Mutating a minibinder against a DUF302 domain-containing protein

The target is a DUF302 domain-containing protein from Sulfurihydrogenibium.

Target sequence: MKKGYYYVVIKNGNFDKVNDVLKTEIENHKWGVIHTMNVDKTVKSNTPHKTYLLCRADYLTEGLKFNKDVISVLIPCRISIYQDKNNIKILVEDVEASSSNFGVEDKRFKAFLKQVSEEMKSILQKTADHFEKRQNNPSM

Starting binder sequence: SDEEDREFVKSTIEVMENRLEQAKREKASIENVERLRSFLMELIEILLEEFKDNPEIYRELLEFKKKAEKRLKKLIEKAKKNQ

All structures here are computer models, and every effect on binding is predicted from them rather than measured.

When introduced into the starting binder, V15A, F39N and E49Y are predicted to impair binding severely. Originally, V15 on binder helix 1 rests against target Q115, while on helix 2 F39 covers target K114, Q115 and E118, and E49 meets target K107. The variant cannot be placed reliably on the target. Lost nonpolar packing around Q115 is a plausible cause, but no mutation is isolated. The starting design remains the current lead.

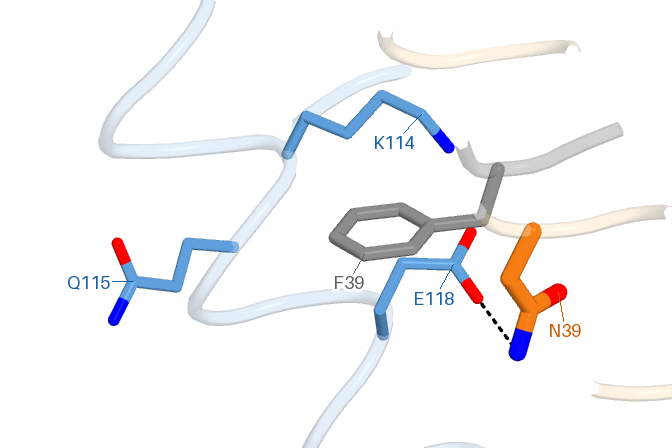
Binder F39N beside target K114, Q115 and E118, with the old side chain gray, the new one orange and target residues blue. These views use one predicted model apiece and draw its polar contacts as dashes; a bond that most other predictions lack is treated as absent in the text.

R19K is expected to improve binding. The arginine on helix 1 packs against target E118 and forms a salt bridge with it. Lysine keeps the packing but pairs with target E119, while binder R35 gives up a hydrogen bond to target Q125 and pairs with E118. The gain may come from giving each of these neighbouring acids its own positive partner. R19K is carried forward.

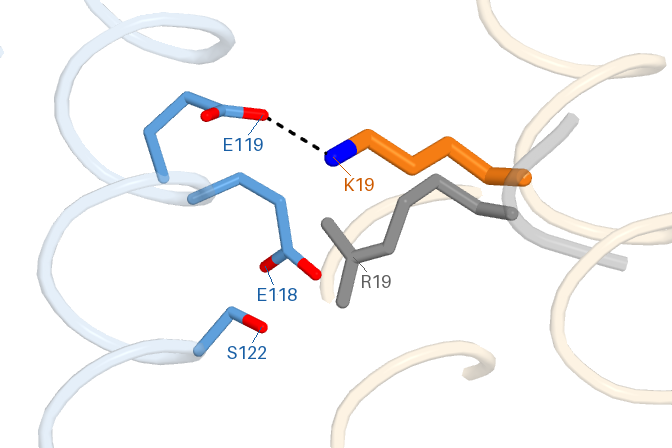
Binder R19K with target E118, E119 and S122.

The N32Y variant shows much poorer predicted binding. N32, early in helix 2, hydrogen bonds to target D129. A bulky ring may not fit that arrangement, though the variant has no dependable pose in which to check. The current lead stands.

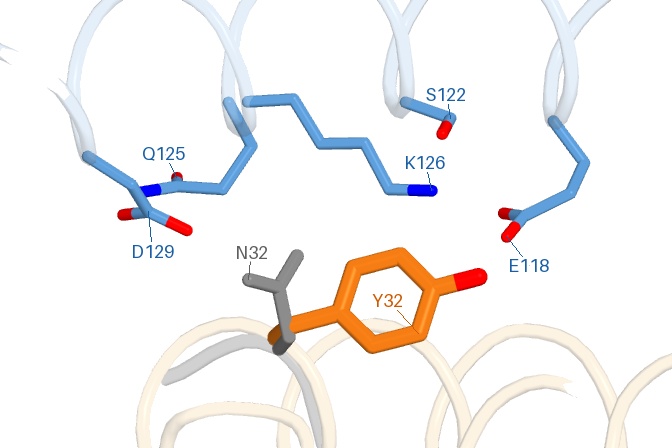
Binder N32Y, laid onto the earlier design's pose, near target S122, Q125, K126 and D129.

Introduced together, N32Y, F39Y and E42D are predicted to impair binding greatly. The binder sits differently: Y32 lies against target E119 in place of the bond to D129, and Y39 hydrogen bonds to target E62 while contacting A111, F112 and Q115. D42 retains the salt bridge to target K114. The new contacts apparently do not make up for the old arrangement, and the mutations are dropped.

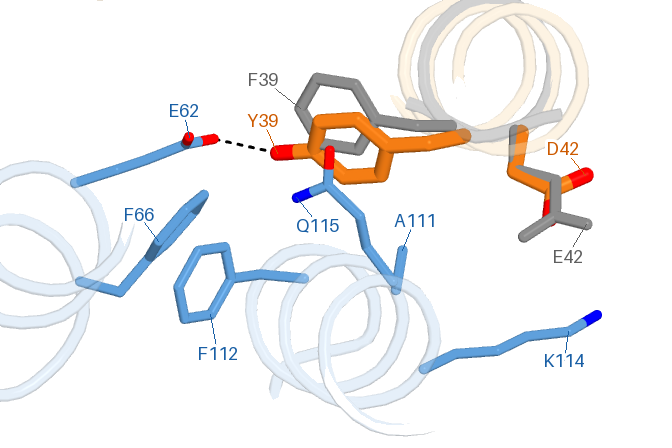
Binder F39Y and E42D, with the old binder laid onto the new pose, near target E62, A111, F112, K114 and Q115.

F39Y alone is expected to weaken binding sharply. Tyrosine covers target K114, Q115 and E118 as phenylalanine does, but binder R35 loses its salt bridge to E118 and binder I46 loses its packing against target A111. Accommodating the hydroxyl may shift helix 2 enough to disturb contacts on either side. F39 stays.

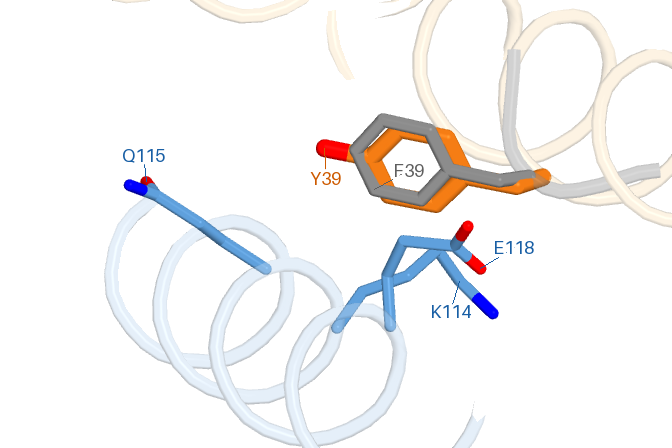
Binder F39Y with target K114, Q115 and E118.

The S11K, E31R, D53N variant shows better predicted binding. On helix 1, K11 grazes target E62, where serine has no lasting contact. Position 31 on helix 2 only brushes target Q125 before and after, and loop position 53 has no stable partner either way. All three mutations make the binder more positive, but the contacts do not explain the gain. This becomes the current lead.

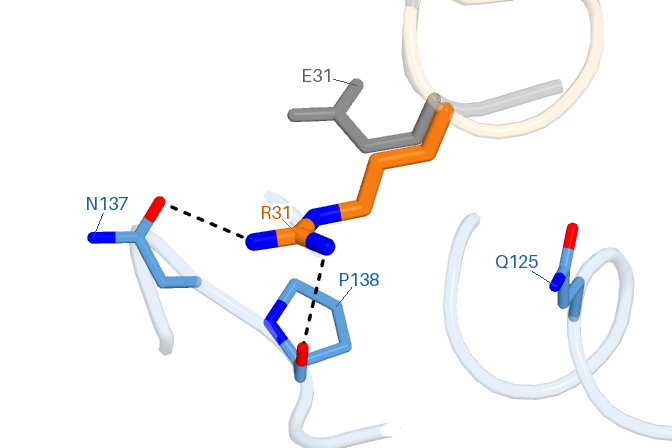
Binder E31R with target Q125, N137 and P138.

When introduced into this lead, N32Y and L40V are predicted to improve binding. Position 32 trades its hydrogen bond to target D129 for one to S122, and the ring lies along target S122, Q125 and K126. Binder R35 loses its packing against S122. Position 40 on helix 2 has no steady target contact as either residue. Since N32Y alone fares badly in an earlier lead, L40V or the intervening mutations may help accommodate the ring. Both mutations are kept.

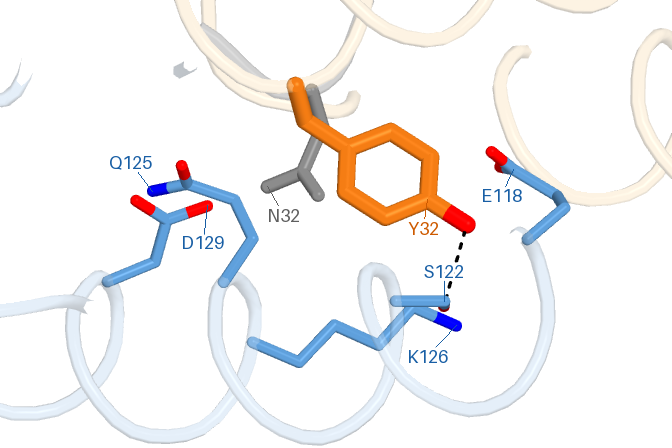
Binder N32Y with target S122, Q125, K126 and D129.

F39Y, in this new background, is expected to weaken binding. The ring still lies over target K114, Q115 and E118, and binder I46 again loses its packing against target A111, suggesting the same disturbance along helix 2. The current lead keeps F39.

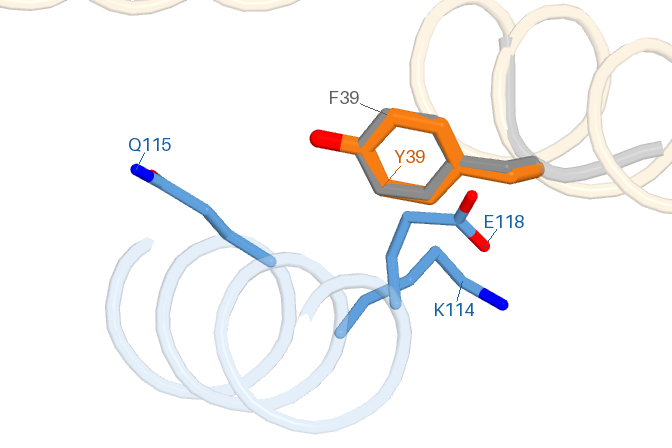
Binder F39Y beside target K114, Q115 and E118.

The F8W, E26W, Y32Q, I46Q variant shows far poorer predicted binding. On helix 1, W8 adds target F66 and A111 to the existing R108 contact, while W26 replaces a salt bridge to target K126 with packing against H29 and K126. Q32 loses target S122, and Q46 exchanges packing against target K107, A111 and K114 for a hydrogen bond to the K107 backbone. Binder K19, E42 and E49 also lose packing. The larger rings apparently cannot offset these losses, and nothing is kept.

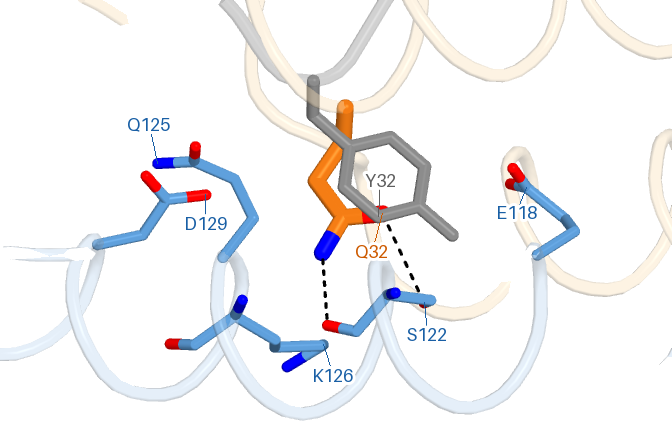
Binder Y32Q with target S122, Q125 and K126.

Introduced together on helix 2, R35I, F39Y, E42D and L43V are predicted to improve binding. I35 gives up arginine's salt bridge to target E118, keeps target Y6 and K121, and adds Q125. E118 now pairs with binder K19 and takes the hydrogen bond from binder Y32 that previously went to S122. Binder R31 settles against Q125 as Y32 leaves it. Y39 keeps the ring's partners, D42 keeps the salt bridge to target K114, and V43 touches K114 but no longer A111. The smaller neighbours may make room for a tyrosine that is unfavorable alone, though no single mutation can be credited. All four enter the current lead.

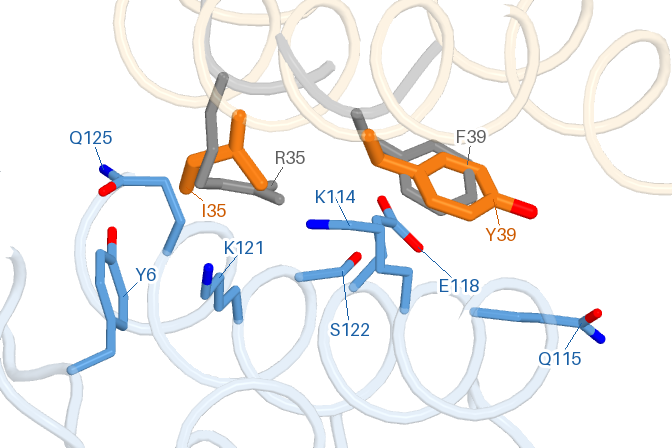
Binder R35I and F39Y with target Y6, K114, Q115, E118, K121 and Q125.

D5I, K19E, E26L and Y32H are expected to weaken binding greatly. I5 on helix 1 and L26 lose their salt bridges to target R108 and K126, respectively. E19 puts a negative charge beside target E118 and E119, turning attraction into likely repulsion, and H32 hydrogen bonds to target S122 instead of E118. Disrupted charge pairing is the simplest reading. The current lead is unchanged.

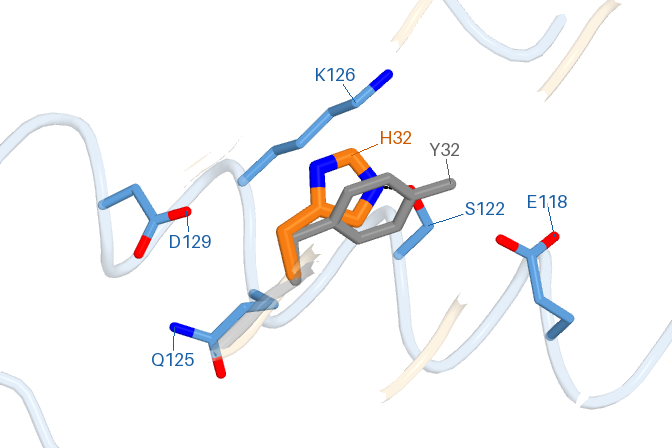
Binder Y32H with target E118, S122 and K126.

The S29L, I46Q, F51W variant shows poorer predicted binding. In the binder's loop, L29 swaps a hydrogen bond to target D129 for packing against D129, E132 and K133. W51 on helix 2 stays against target R108, although binder E50 loses its packing there. Q46 only skims the target, where isoleucine fits against K107, A111 and K114, which again suggests that a polar amide suits this spot poorly. The variant is set aside.

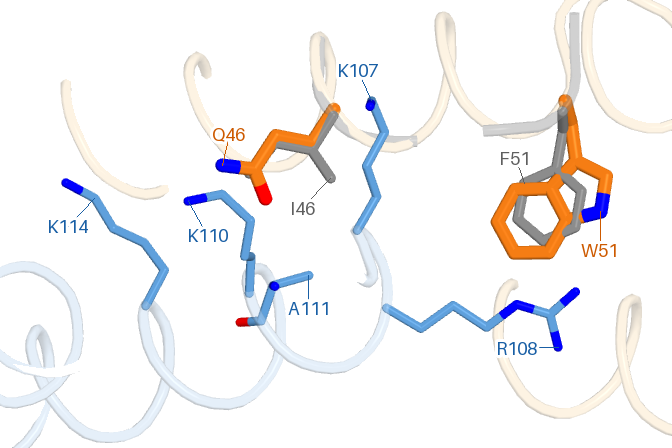
Binder I46Q and F51W with target K107, R108, A111 and K114.

When introduced into the current lead, R31K has essentially no predicted effect on binding. Lysine keeps the contact with target Q125 and adds a salt bridge to target E132. Exposed ion pairs often gain little because water already solvates both charges, which may apply here. R31 stays.

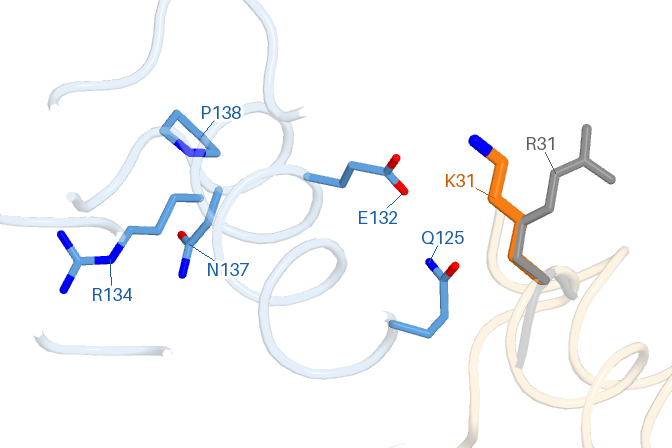
Binder R31K with target Q125, E132 and R134.

K19L is expected to weaken binding substantially. Leucine cannot form lysine's salt bridges to target E118 and E119 and hardly reaches E118, and binder I46 also loses target A111. This single mutation supports the inference that position 19 needs a positive charge. K19 stays.

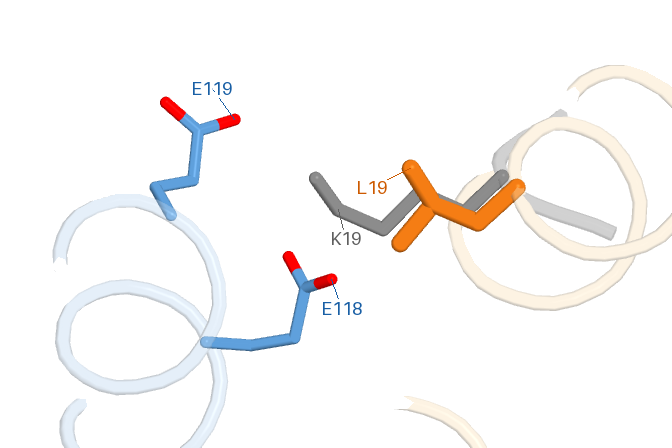
Binder K19L with target E118 and E119.

The F8L, R31T, E49Y variant shows much poorer predicted binding. L8 still meets target R108 and T31 still meets target Q125, but Y49 loses glutamate's contact with target K107. These modest changes do not fully explain so large a drop. None is carried forward.

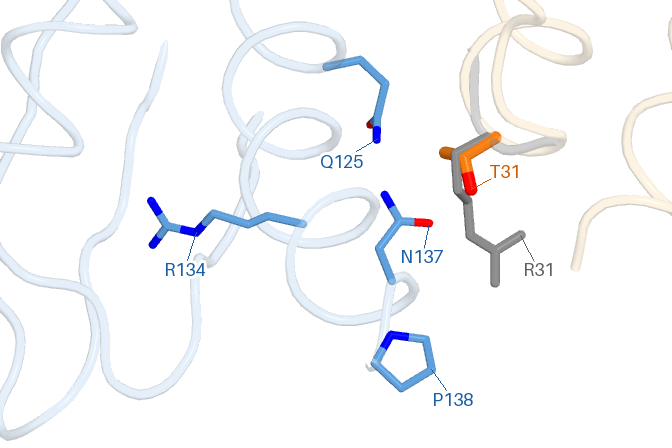
Binder R31T with target Q125, R134, N137 and P138.

Introduced together, Y32R, L36K and D42A are predicted to impair binding. R32 loses the hydrogen bond to target E118 and brings a positive charge close to target K126. A42 still touches target K114 but cannot pair with its charge. K36 on helix 2 gains a salt bridge to E118, which leucine only grazes, but this apparently does not compensate. The current lead stands.

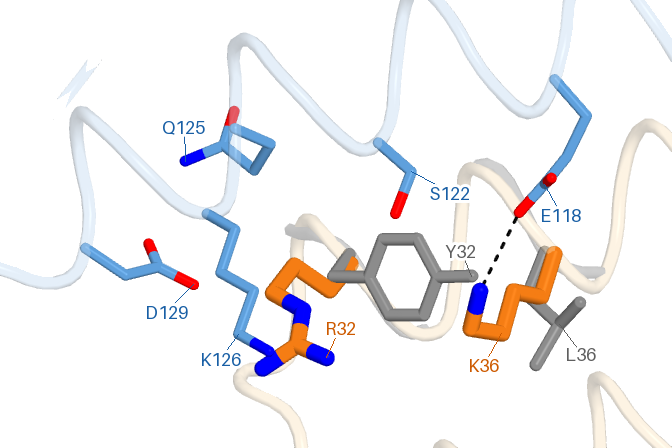
Binder Y32R and L36K with target E118, Q125, K126 and D129.

F8H, Y39F, I46V and E50Y are expected to weaken binding severely. In the current lead, F8, I46 and E50 together cover target K107, R108, A111 and K114, with E50 forming a salt bridge to R108, while Y39 spans target K114, Q115 and E118. The variant yields no trustworthy pose. Phenylalanine serves at position 39 in earlier leads, so the changes around R108 are likelier causes. All four are dropped.

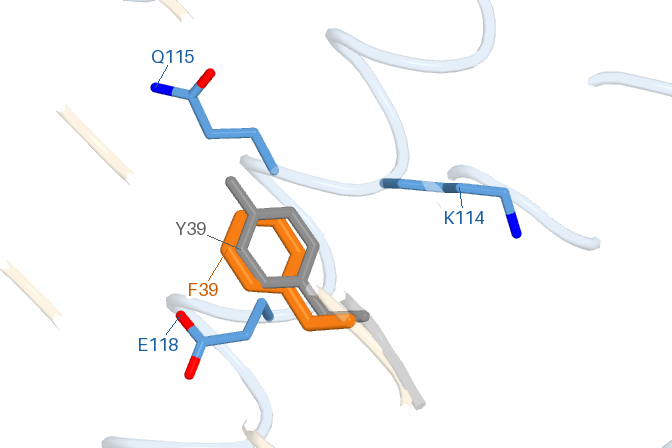
Binder Y39F with target K114, Q115 and E118.

The E26Q, I35L, E50D variant shows poorer predicted binding. Q26 reduces the salt bridge with target K126 to a hydrogen bond, and L35 keeps target Y6, K121 and Q125. The shorter D50 still pairs with target R108 but no longer packs against it. Even conservative changes in charge and reach may carry a cost, and the variant is not kept.

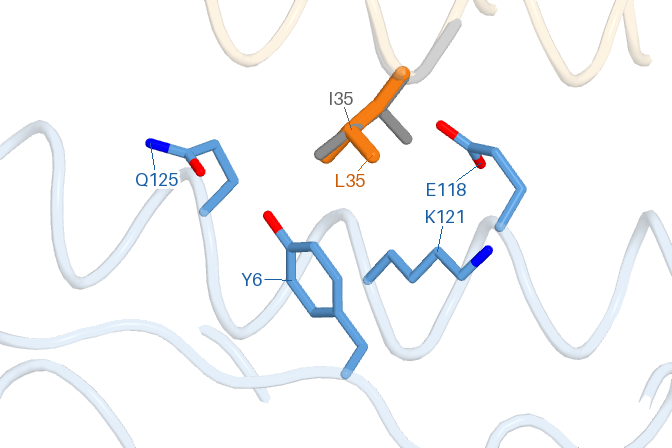
Binder I35L with target Y6, E118, K121 and Q125.

When introduced into the current lead, Y32F and E50M are predicted to impair binding greatly. Both keep their packing, but F32 lacks the hydroxyl that bonds to target E118, and M50 lacks the charge that pairs with target R108. Binder F51 also loses R108. Similar shape seems insufficient without the polar groups, although the two effects cannot be separated. Neither mutation is kept.

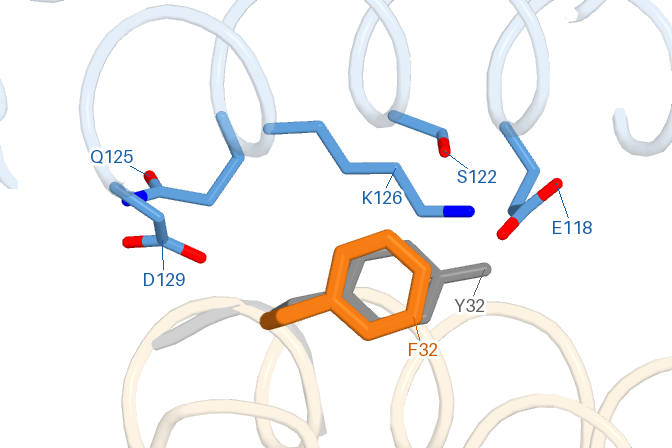
Binder Y32F with target E118, S122, Q125 and K126.

The best design overall carries S11K, R19K, E31R, N32Y, R35I, F39Y, L40V, E42D, L43V and D53N. It is predicted to bind far better than the start, and its interface is modelled with confidence.

Final binder sequence: SDEEDREFVKKTIEVMENKLEQAKREKASIRYVEILRSYVMDVIEILLEEFKNNPEIYRELLEFKKKAEKRLKKLIEKAKKNQ

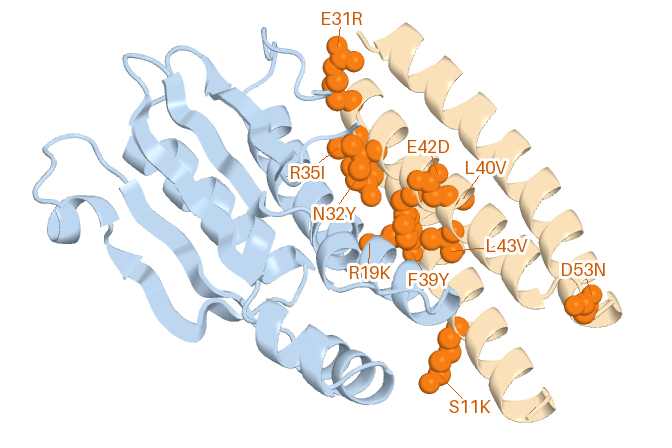
The whole final complex, with the target pale blue, the binder pale orange and side chains that differ from the start as orange spheres.

The predictions favor a binder whose two contacting helices match the changing charge along the target's helical surface from K107 to D129. The clearest preference is a positive residue at binder position 19, facing target E118 and E119, with lysine ahead of arginine and far ahead of leucine. Acids are favored at binder positions 5 and 50 for target R108, at 42 for target K114 and at 26 for target K126, though that evidence comes from combined mutations.

Between these charges, the favored binder packs V15 against target Q115, I35 against target Y6 and K121, an aromatic ring at 39 across target K114, Q115 and E118, and I46 against target A111. Binder F8 and F51 rest on target R108, and Y32 offers both a ring for packing and a hydroxyl for target E118. The tyrosines at 32 and 39 depend on context, as each is favored only when introduced with smaller side chains elsewhere on helix 2. The predictions argue against removing or reversing the paired charges, placing polar amides at 39 or 46, and adding bulk or new contacts at the expense of existing ones.